# Mutations in a minibinder against a Roseivirga lipocalin-like protein

The target was a lipocalin-like domain-containing protein from Roseivirga.

Target sequence: MKLTKLLFFGLALCAMSSCSKTNNAEFIIGEWYNESMIVTIDHGKPEETAFKVPIGSWEEILGIKPILTTYTIDGNYTSIYTDLSGEVSMETFGTWEVKGDSIYLTENDITTAYKFVWMDGKAEFTGFLDWDEDGLPDDLYSGIQIKK

Starting minibinder sequence: ESLEEQVAASLPSPRAARRFRLLVRLREALRTGDDSDPEVAAKRRRYPGAYYFAEGLYRYYVREYLRRKRAQ

A model of the two together, with the target as the first chain:
């Protein structure tokens, strides 16, 4: 077989299917902090509106420090919530699993899926939330987190 | 009569009003430390991080209500 044909077929197929999936899980492992977020309330409806926390405004708008989330190789995560005085006000725990470009977080037997897009040193996490508990996730979350 | 009831009544749907009333209860639970309300407990279990956004979201809804009221 000619070298050109082998490069096209072998490189495209093998690299895309294998390395992508493995690298995504490896990129998640570590410590992450919030940078910004947007919650599009009632997404896709006439009464749609947006709650925004721009870069640099997290503490001012939310009244807490950026949340520290740590993903470990054993499939566990923790989130540490710290108030503006520096005291830990809440810790949450769960499990995580990456499938493709989505991360599945399970806490208290409830699983929430976020699609993520890796950027240099950051990632955007996007998911739908069900605020009114009717089984219809009506609010679109989009958050940027920085990997330490 | 209360500001919170005025805001809830001004919202465009029963779903939006229910969401806002839940935010008010989440704020109160955070202030008092009382987690006995089953609906508050369920929301915290489903969206544990959103629990701490309650103050920001509450202020957003109140500000939007006051802005709309002045525009009338």
């Amino acid at each position: 077989m000619k070298l050109t044909k082998l490069l096209f077929f072998g490189l495209a197929l093998c690299a895309m299917s294998s390395c992508s999936k493995t690298n995504n899980a490896e990129f998640i492992i570590g410590e992450w902090y919030n940078e910004s977020m947007i919650v599009t309330i009632d997404h896709g409806k006439p009464e749609e509106t947006a709650f925004k926390v721009p870069i640099g405004s997290w503490e001012e708008i939310l009244g807490i420090k950026p949340i520290l989330t740590t993903y470990t190789i054993d499939g566990n995560y923790t989130s540490i919530y710290t108030d503006l005085s520096g005291e830990v006000s809440m810790e949450t725990f769960g499990t995580w699993e990456v499938k493709g470009d989505s991360i599945y977080l399970t806490e208290n037997d409830i699983t929430t899926a976020y699609k993520f897009v890796w950027m240099d040193g950051k990632a955007e996490f996007t998911g739908f939330l069900d605020w009114d508990e009717d089984g219809l996730p009506d609010d679109l979350y989009s958050g940027i987190q920085i990997k330490k | 009569e209360s500001l919170e009831e005025q805001v809830a009544a001004s919202l465009p749907s029963p779903r939006a009003a229910r969401r806002f009333r839940l935010l008010v209860r989440l704020r109160e639970a955070l202030r008092t430390g009382d987690d006995s309300d089953p609906e508050v407990a369920a929301k915290r279990r489903r969206y544990p991080g959103a629990y701490y956004f309650a103050e920001g979201l509450y202020r957003y809804y109140v500000r939007e209500y006051l802005r709309r009221k002045r525009a009338q």

All structures and outcomes were computed from predicted models, and none was measured in an experiment.

## 1. L57F, R59N and Y60H

Swapping in L57F, R59N and Y60H was predicted to make a much stronger binder, and this mutant replaced the starting design as the reference. In binder helix 4, F57 kept the leucine's contacts with target F51 and W131 and also reached V39 and I41, plausibly covering these hydrophobic residues more fully. H60 retained the hydrogen bond to target T49 and packing on F51, but lost I41 and A50. Position 59 made no steady contact in either form. No mutation could be credited individually.

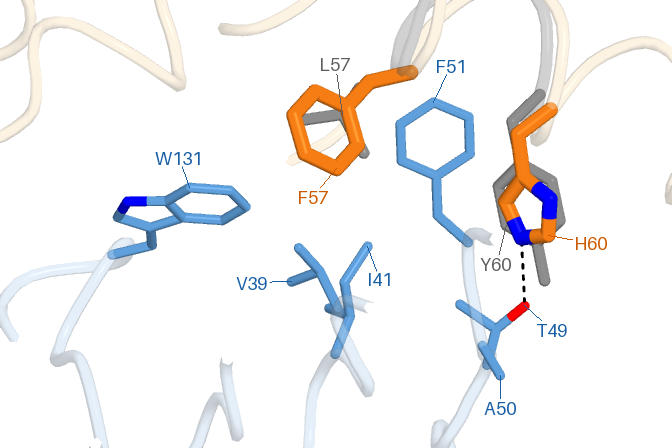
Y60H and L57F near target V39, I41, T49 and F51, with old side chains gray, new ones orange and target residues blue. Each close-up shows one of several predicted models, with close polar atoms joined by dashes; some don't hold up in repeat predictions, and the text doesn't count them.

## 2. R19P, Y47K and A50Q

Relative to the reference, R19P, Y47K and A50Q greatly reduced predicted binding. Proline in binder helix 2 removed the salt bridges from R19 to target D42, D132 and D139, and may also have strained the helix. In a binder loop, K47 touched target I110 instead of L129, D130 and W131. Q50 still packed against target W131.

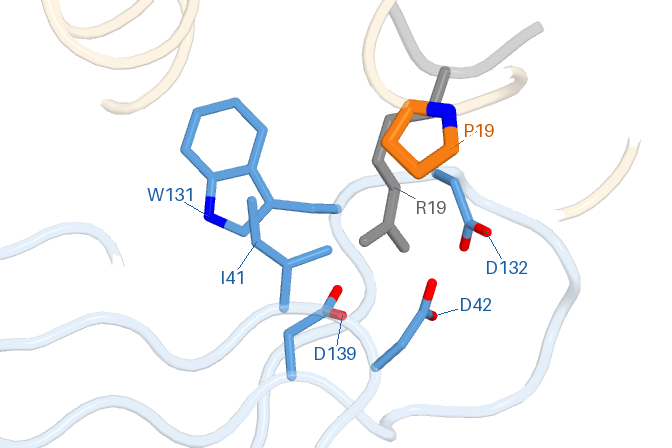
R19P near target I41, D42, D132 and D139.

## 3. R44W and R45Y

The R44W/R45Y mutant was expected to bind less strongly than the reference. In binder helix 3, W44 lost the arginine's contact with target M90, while position 45 only grazed N108 before and after. Binder Y47 also lost its contacts with target D130, so the cost may have been partly indirect.

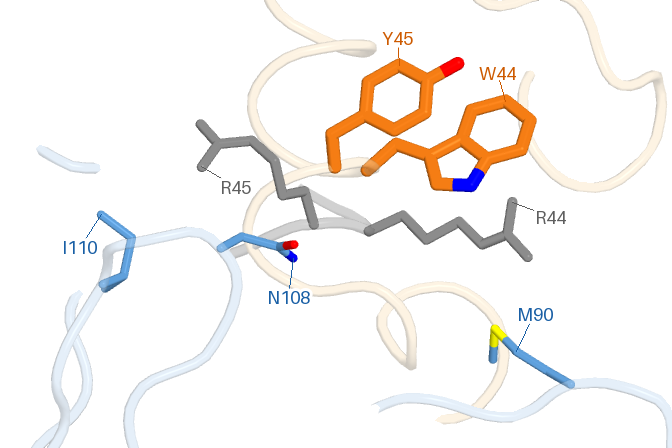
R44W and R45Y near target M90, N108 and I110.

## 4. Y47H

Y47H was predicted to be affinity-reducing. The tyrosine had packed against the target's L129–W131 loop and hydrogen-bonded to the D130 backbone. The smaller histidine instead packed against and hydrogen-bonded to target E133, which apparently did not compensate in this background.

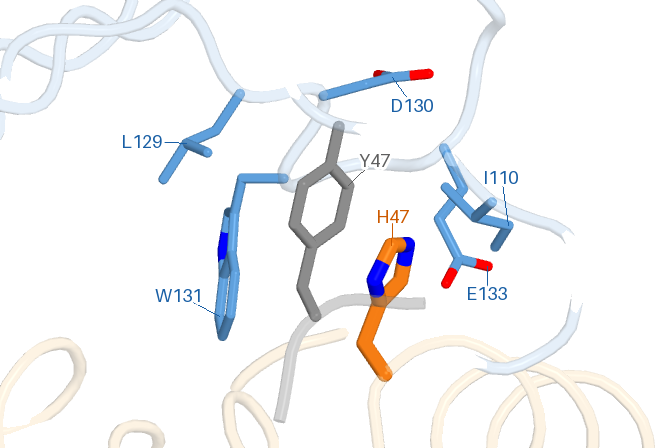
Y47H near target L129, D130, W131 and E133.

## 5. P12M, K43E and F57Q

Introducing P12M, K43E and F57Q left a much weaker predicted binder. Its placement on the target was too uncertain for new contacts to be read. In the reference, binder P12 touched target E47, K43 hydrogen-bonded to the W131 backbone, and F57 lay on hydrophobic residues. An acid near the target's acidic loop and a polar amide on that hydrophobic surface were both plausible liabilities.

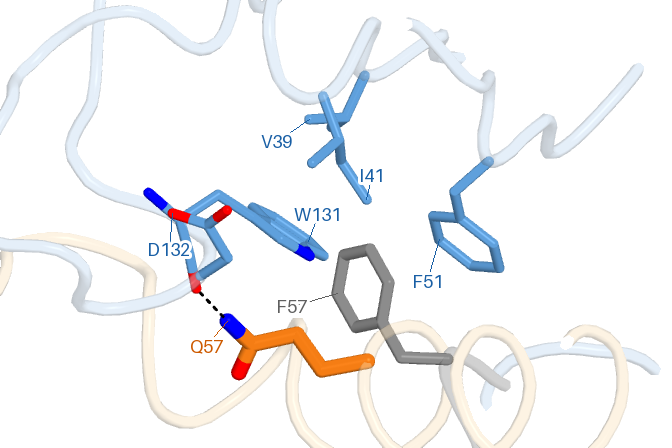
F57Q near target V39, I41, F51 and W131.

## 6. P12M

On its own, P12M reduced computed binding relative to the reference. In the loop before binder helix 2, methionine kept the contact with target E47 and added P46. These contacts did not explain the decline.

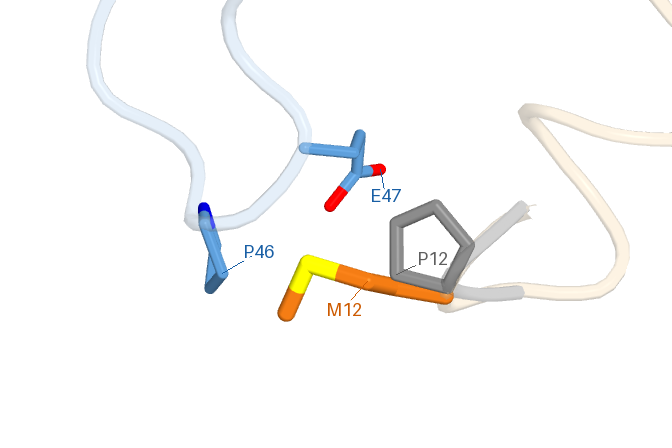
P12M near target P46 and E47.

## 7. P12N

The P12N mutant was predicted to bind more strongly and became the reference. Asparagine only brushed target P46 and E47, whereas proline had packed against E47, so new contacts did not account for the gain. A small polar residue may have suited this peripheral loop better than proline or methionine.

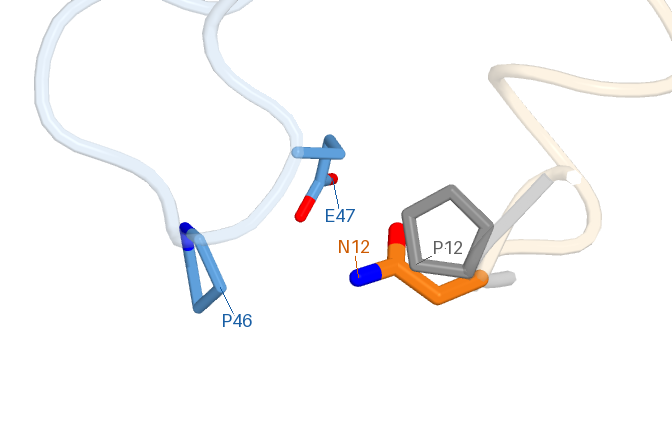
P12N near target P46 and E47.

## 8. R19H, F57I and E64S

The combination of R19H, F57I and E64S was strongly affinity-reducing in the model. Binder H19 packed against target I41 and D132 but formed none of the arginine's salt bridges, consistent with a shorter, largely neutral side chain. I57 touched target F51 and W131 but no longer V39 or I41. S64 lost only a marginal contact with target T49.

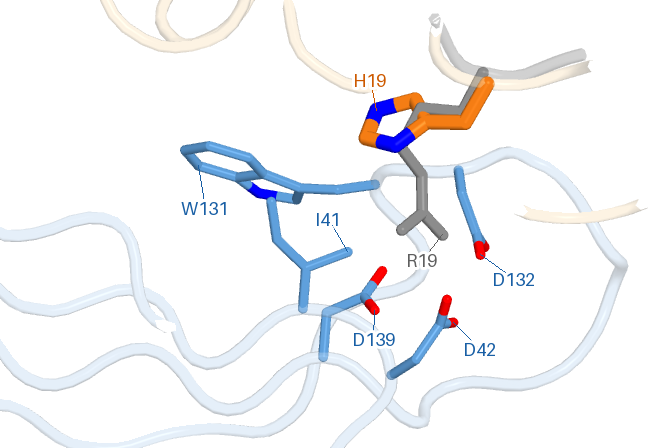
R19H near target I41, D42, D132 and D139.

## 9. Y52W, F53Y and G56A

Substituting Y52W, F53Y and G56A in binder helix 4 was predicted to weaken binding greatly. W52 lost target I64 and the hydrogen bond to the S89 backbone. Y53 lost target I67 and brought a hydroxyl into the hydrophobic site formed by M37, W58, L62 and I64. A56 packed against target F51, I61 and L62, which glycine had only skimmed. Enlarging these neighbors together may have crowded the interface.

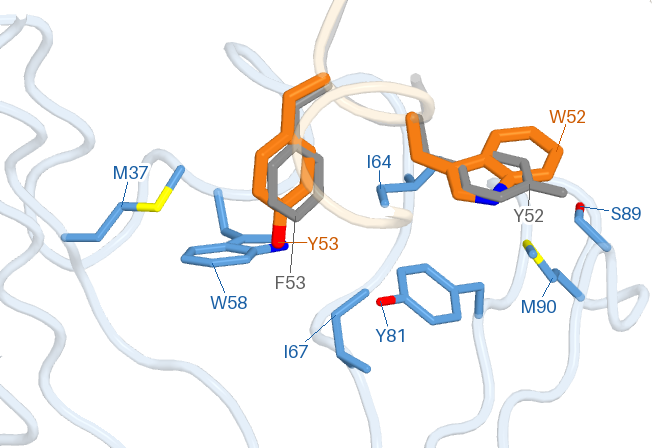
F53Y and Y52W near target M37, W58, I64, I67, Y81 and S89.

## 10. Y47N, Y52R and H60Y

Compared with the reference, Y47N, Y52R and H60Y sharply lowered modelled binding, and the binder shifted on the target. N47 held target D130 but lost L129 and W131. R52 stayed on target Y81 but exchanged I64, S89 and M90 for a hydrogen bond to Y77 and a salt bridge to E107. Y60 lacked the hydrogen bond to target T49. The shift made individual effects hard to separate.

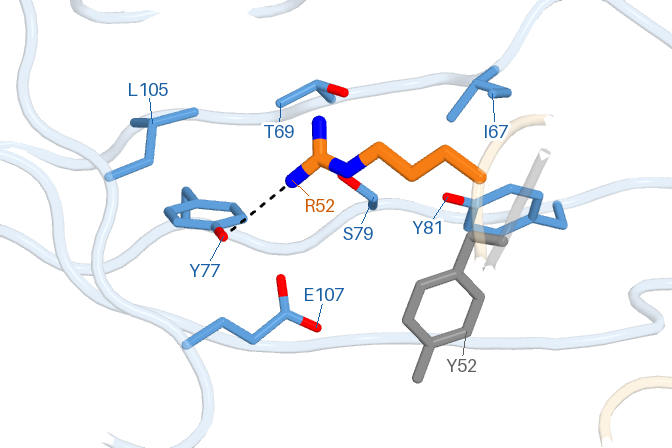
Y52R near target Y77, Y81 and E107, with the old binder laid onto the new pose.

## 11. K43R, R46Q and P48F

The K43R/R46Q/P48F mutant was expected to bind far less strongly. Binder R43 kept the salt bridge to target E133, while its backbone hydrogen-bond partner changed from W131 to D132. Q46 lost target I110. Early in binder helix 4, proline had packed against target Y81 and M90, but F48 scarcely reached Y81, suggesting that the larger ring fitted poorly.

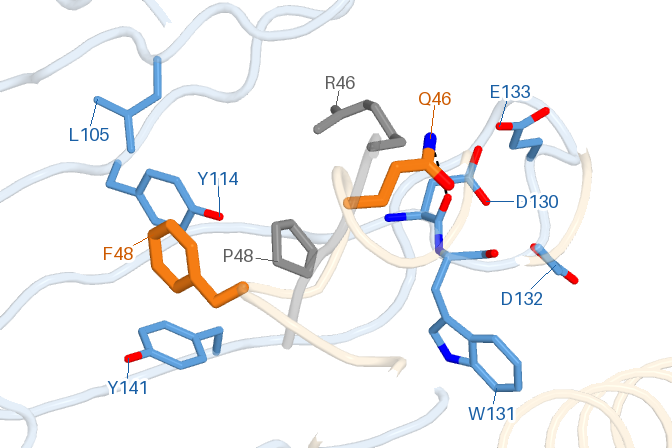
P48F and R46Q near target D130, W131 and E133, with the old binder laid onto the new pose.

## 12. R15Q, A50D and Y52D

Together, R15Q, A50D and Y52D were predicted to be strongly affinity-reducing. Binder Q15 replaced salt bridges to target D42, E47, D132 and D138 with a hydrogen bond to D134. D50 largely lost contact with target W131, and D52 retained only Y81. All these mutations made the binder more negative, which probably disfavored an acidic target.

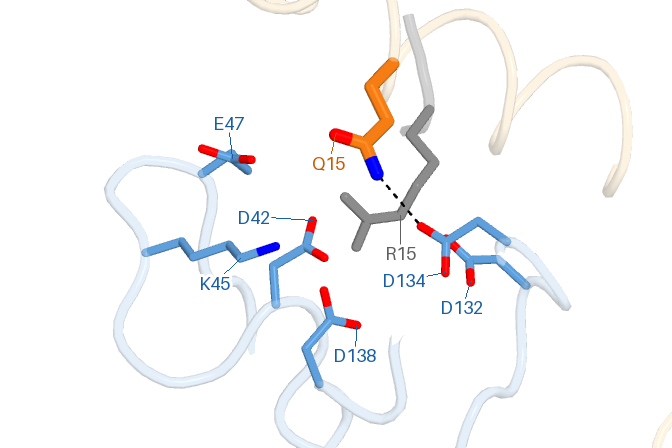
R15Q near target D42, E47, D132, D134 and D138.

## 13. Y47H

Swapping Y47H into the reference that now carried N12 gave a much weaker predicted binder. The histidine again gave up target L129, D130 and W131, and this time only grazed E133, so little replaced the tyrosine's contacts. Binder Y52 also lost its hydrogen bond to the target S89 backbone.

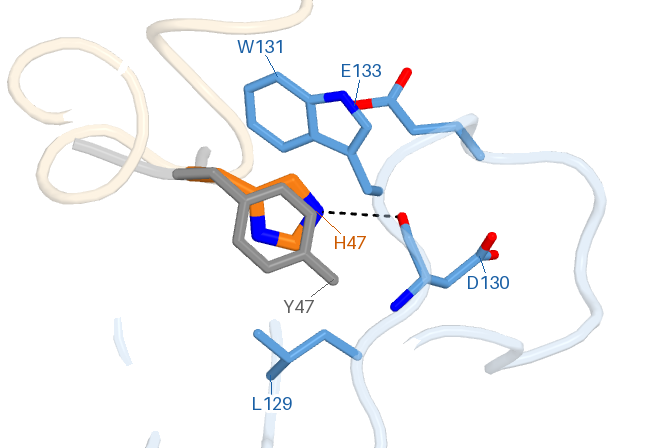
Y47H near target L129, D130, W131 and E133.

## 14. S13T, R45Y and Y52K

S13T, R45Y and Y52K left computed binding essentially unchanged, and the reference was retained. Binder T13 loosened the contact with target E47, while Y45 packed against N108 and hydrogen-bonded to it through the backbone. K52 lost target I64 but still packed against Y81 and M90 and hydrogen-bonded to S89. Lysine's long aliphatic chain and polar tip may have partly mimicked tyrosine, although gains and losses could also have cancelled.

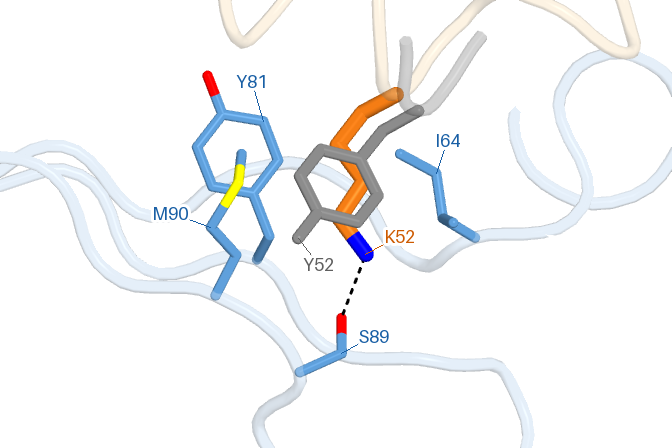
Y52K near target I64, Y81, S89 and M90.

## 15. F57L and Y61F

The F57L/Y61F mutant was predicted to bind less strongly. Binder L57 kept target F51 but lost V39 and I41, whereas F61 preserved the tyrosine's packing on I41 and T49. This pointed to the smaller side chain at 57 as the likelier cause, though it was not tested alone.

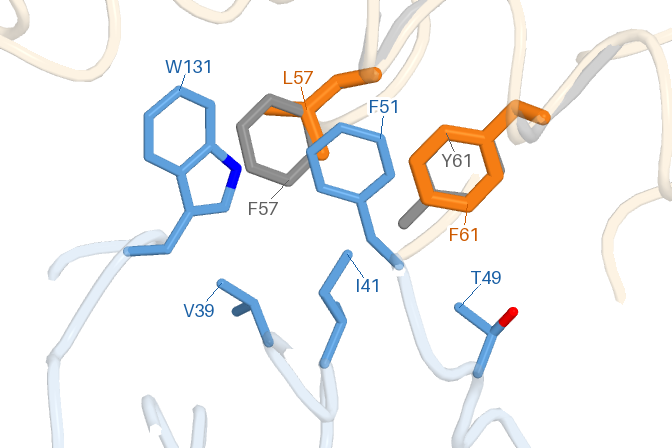
F57L and Y61F near target V39, I41, T49 and F51.

## 16. K43L and Y47H

The pairing of K43L and Y47H was predicted to be affinity-enhancing, and this mutant became the reference. Binder L43 packed against target E133, giving up the lysine's salt bridge to it and hydrogen bond to the W131 backbone. H47 lost target L129 and D130 but kept W131, and both packed against and hydrogen-bonded to E133. Binder R18 gained a salt bridge to target D134, while R15 lost those to E47 and D132.

Because Y47H alone had been unfavorable in both backgrounds, removing the lysine may have let histidine settle between target W131 and E133. K43L was not tested alone, so this cooperation remained an inference.

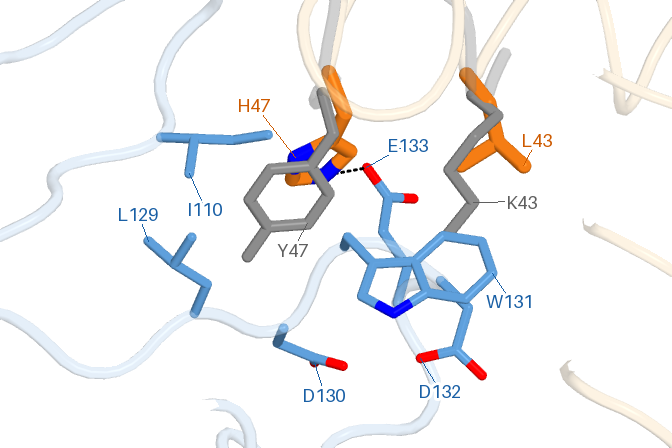
Y47H and K43L near target D130, W131, D132 and E133.

## 17. R18Q, L26M and R44Y

Adding R18Q, L26M and R44Y was predicted to leave a weaker binder. In binder helix 2, Q18 lost the salt bridges to target D132 and D134, while M26 packed on W131 as leucine had. Position 44 remained marginal near target M90. The lost charge was a plausible cause, although binder H47 and A50 also lost contact with target W131.

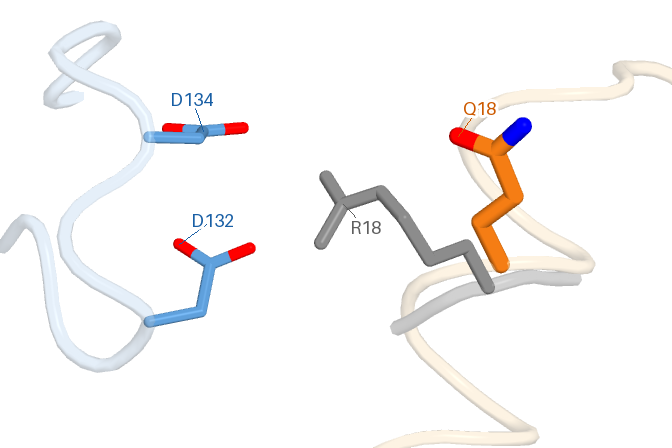
R18Q near target D132 and D134.

## 18. A16N and F53W

Relative to the reference, A16N and F53W greatly reduced predicted binding. Binder N16 gained a hydrogen bond to target D42, but R19 lost its salt bridge to that residue. W53 exchanged target I64 for W131, while binder L22 and L26 lost their packing on W131. The larger indole may have disturbed the fit around that tryptophan.

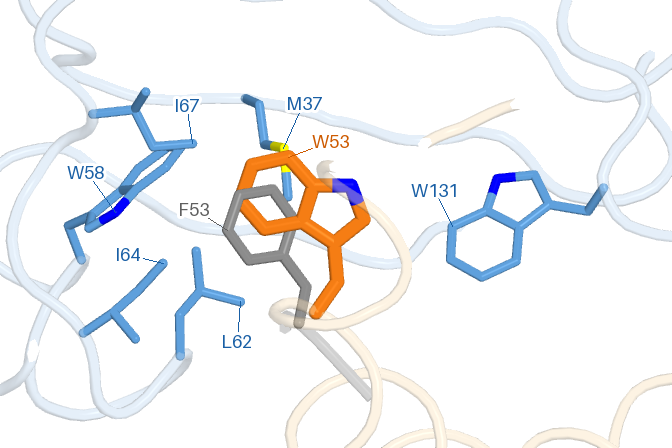
F53W near target M37, W58, L62, I64, I67 and W131.

## 19. F53Q

The F53Q mutant was expected to bind far less strongly. Phenylalanine had packed against target M37, W58, L62, I64 and I67, whereas glutamine made only glancing contact with M37 and W131. This single mutation showed the importance of position 53, probably because a polar, flexible side chain could not fill the hydrophobic site.

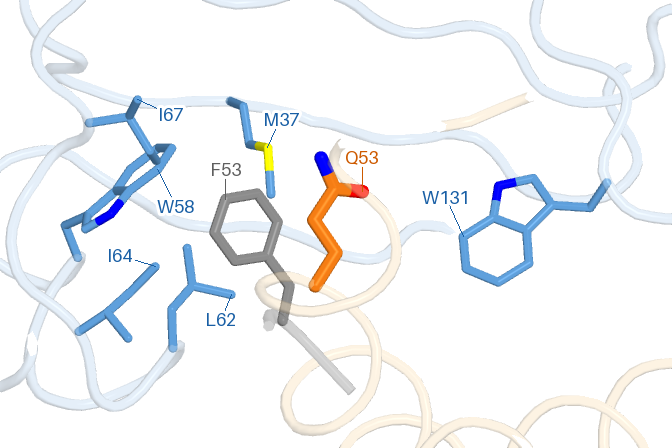
F53Q near target M37, W58, L62, I64 and I67.

## Best design and target preferences

The best design was mutant 16, which carried P12N, K43L, Y47H, L57F, R59N and Y60H. It was predicted to bind far more strongly than the starting design, with a confidently modelled interface.

Final sequence: ESLEEQVAASLNSPRAARRFRLLVRLREALRTGDDSDPEVAALRRRHPGAYYFAEGFYNHYVREYLRRKRAQ

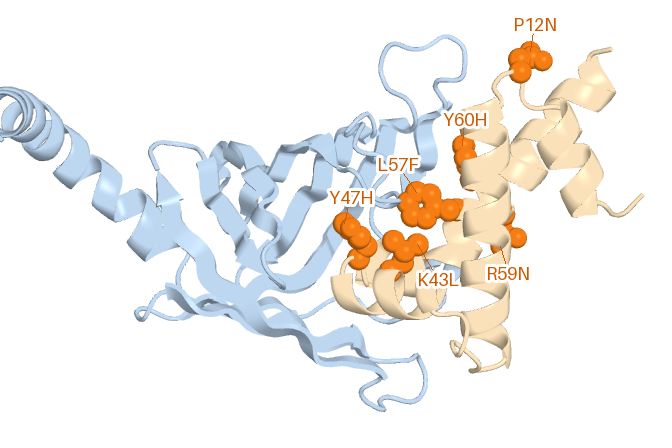
The final complex, with the target pale blue, the binder pale orange and side chains that differ from the start as orange spheres.

The predictions favored hydrophobic anchors on binder helix 4: F53 against target M37, W58, L62, I64 and I67, and F57 against V39, I41 and F51. Every mutant replacing either phenylalanine fared worse, though only F53Q was isolated. Nearby, binder H60 hydrogen-bonded to target T49. Binder position 52 appeared to need packing on target Y81 and M90 with a hydrogen bond to S89, which tyrosine or lysine could supply.

The models also favored arginines at binder positions 15, 18 and 19, facing target D42, D132, D134, D138 and D139. Target W131 was covered by binder L22, L26, H47 and A50. Tyrosine at binder position 47 was preferred alongside K43, and histidine was favored only with L43. At binder position 12, asparagine outperformed proline and methionine.

The predictions argued against removing the helix 2 arginines, adding acids near the target's acidic loop, shrinking F57, or making F53 polar or bulkier, although most of this evidence came from combined mutations.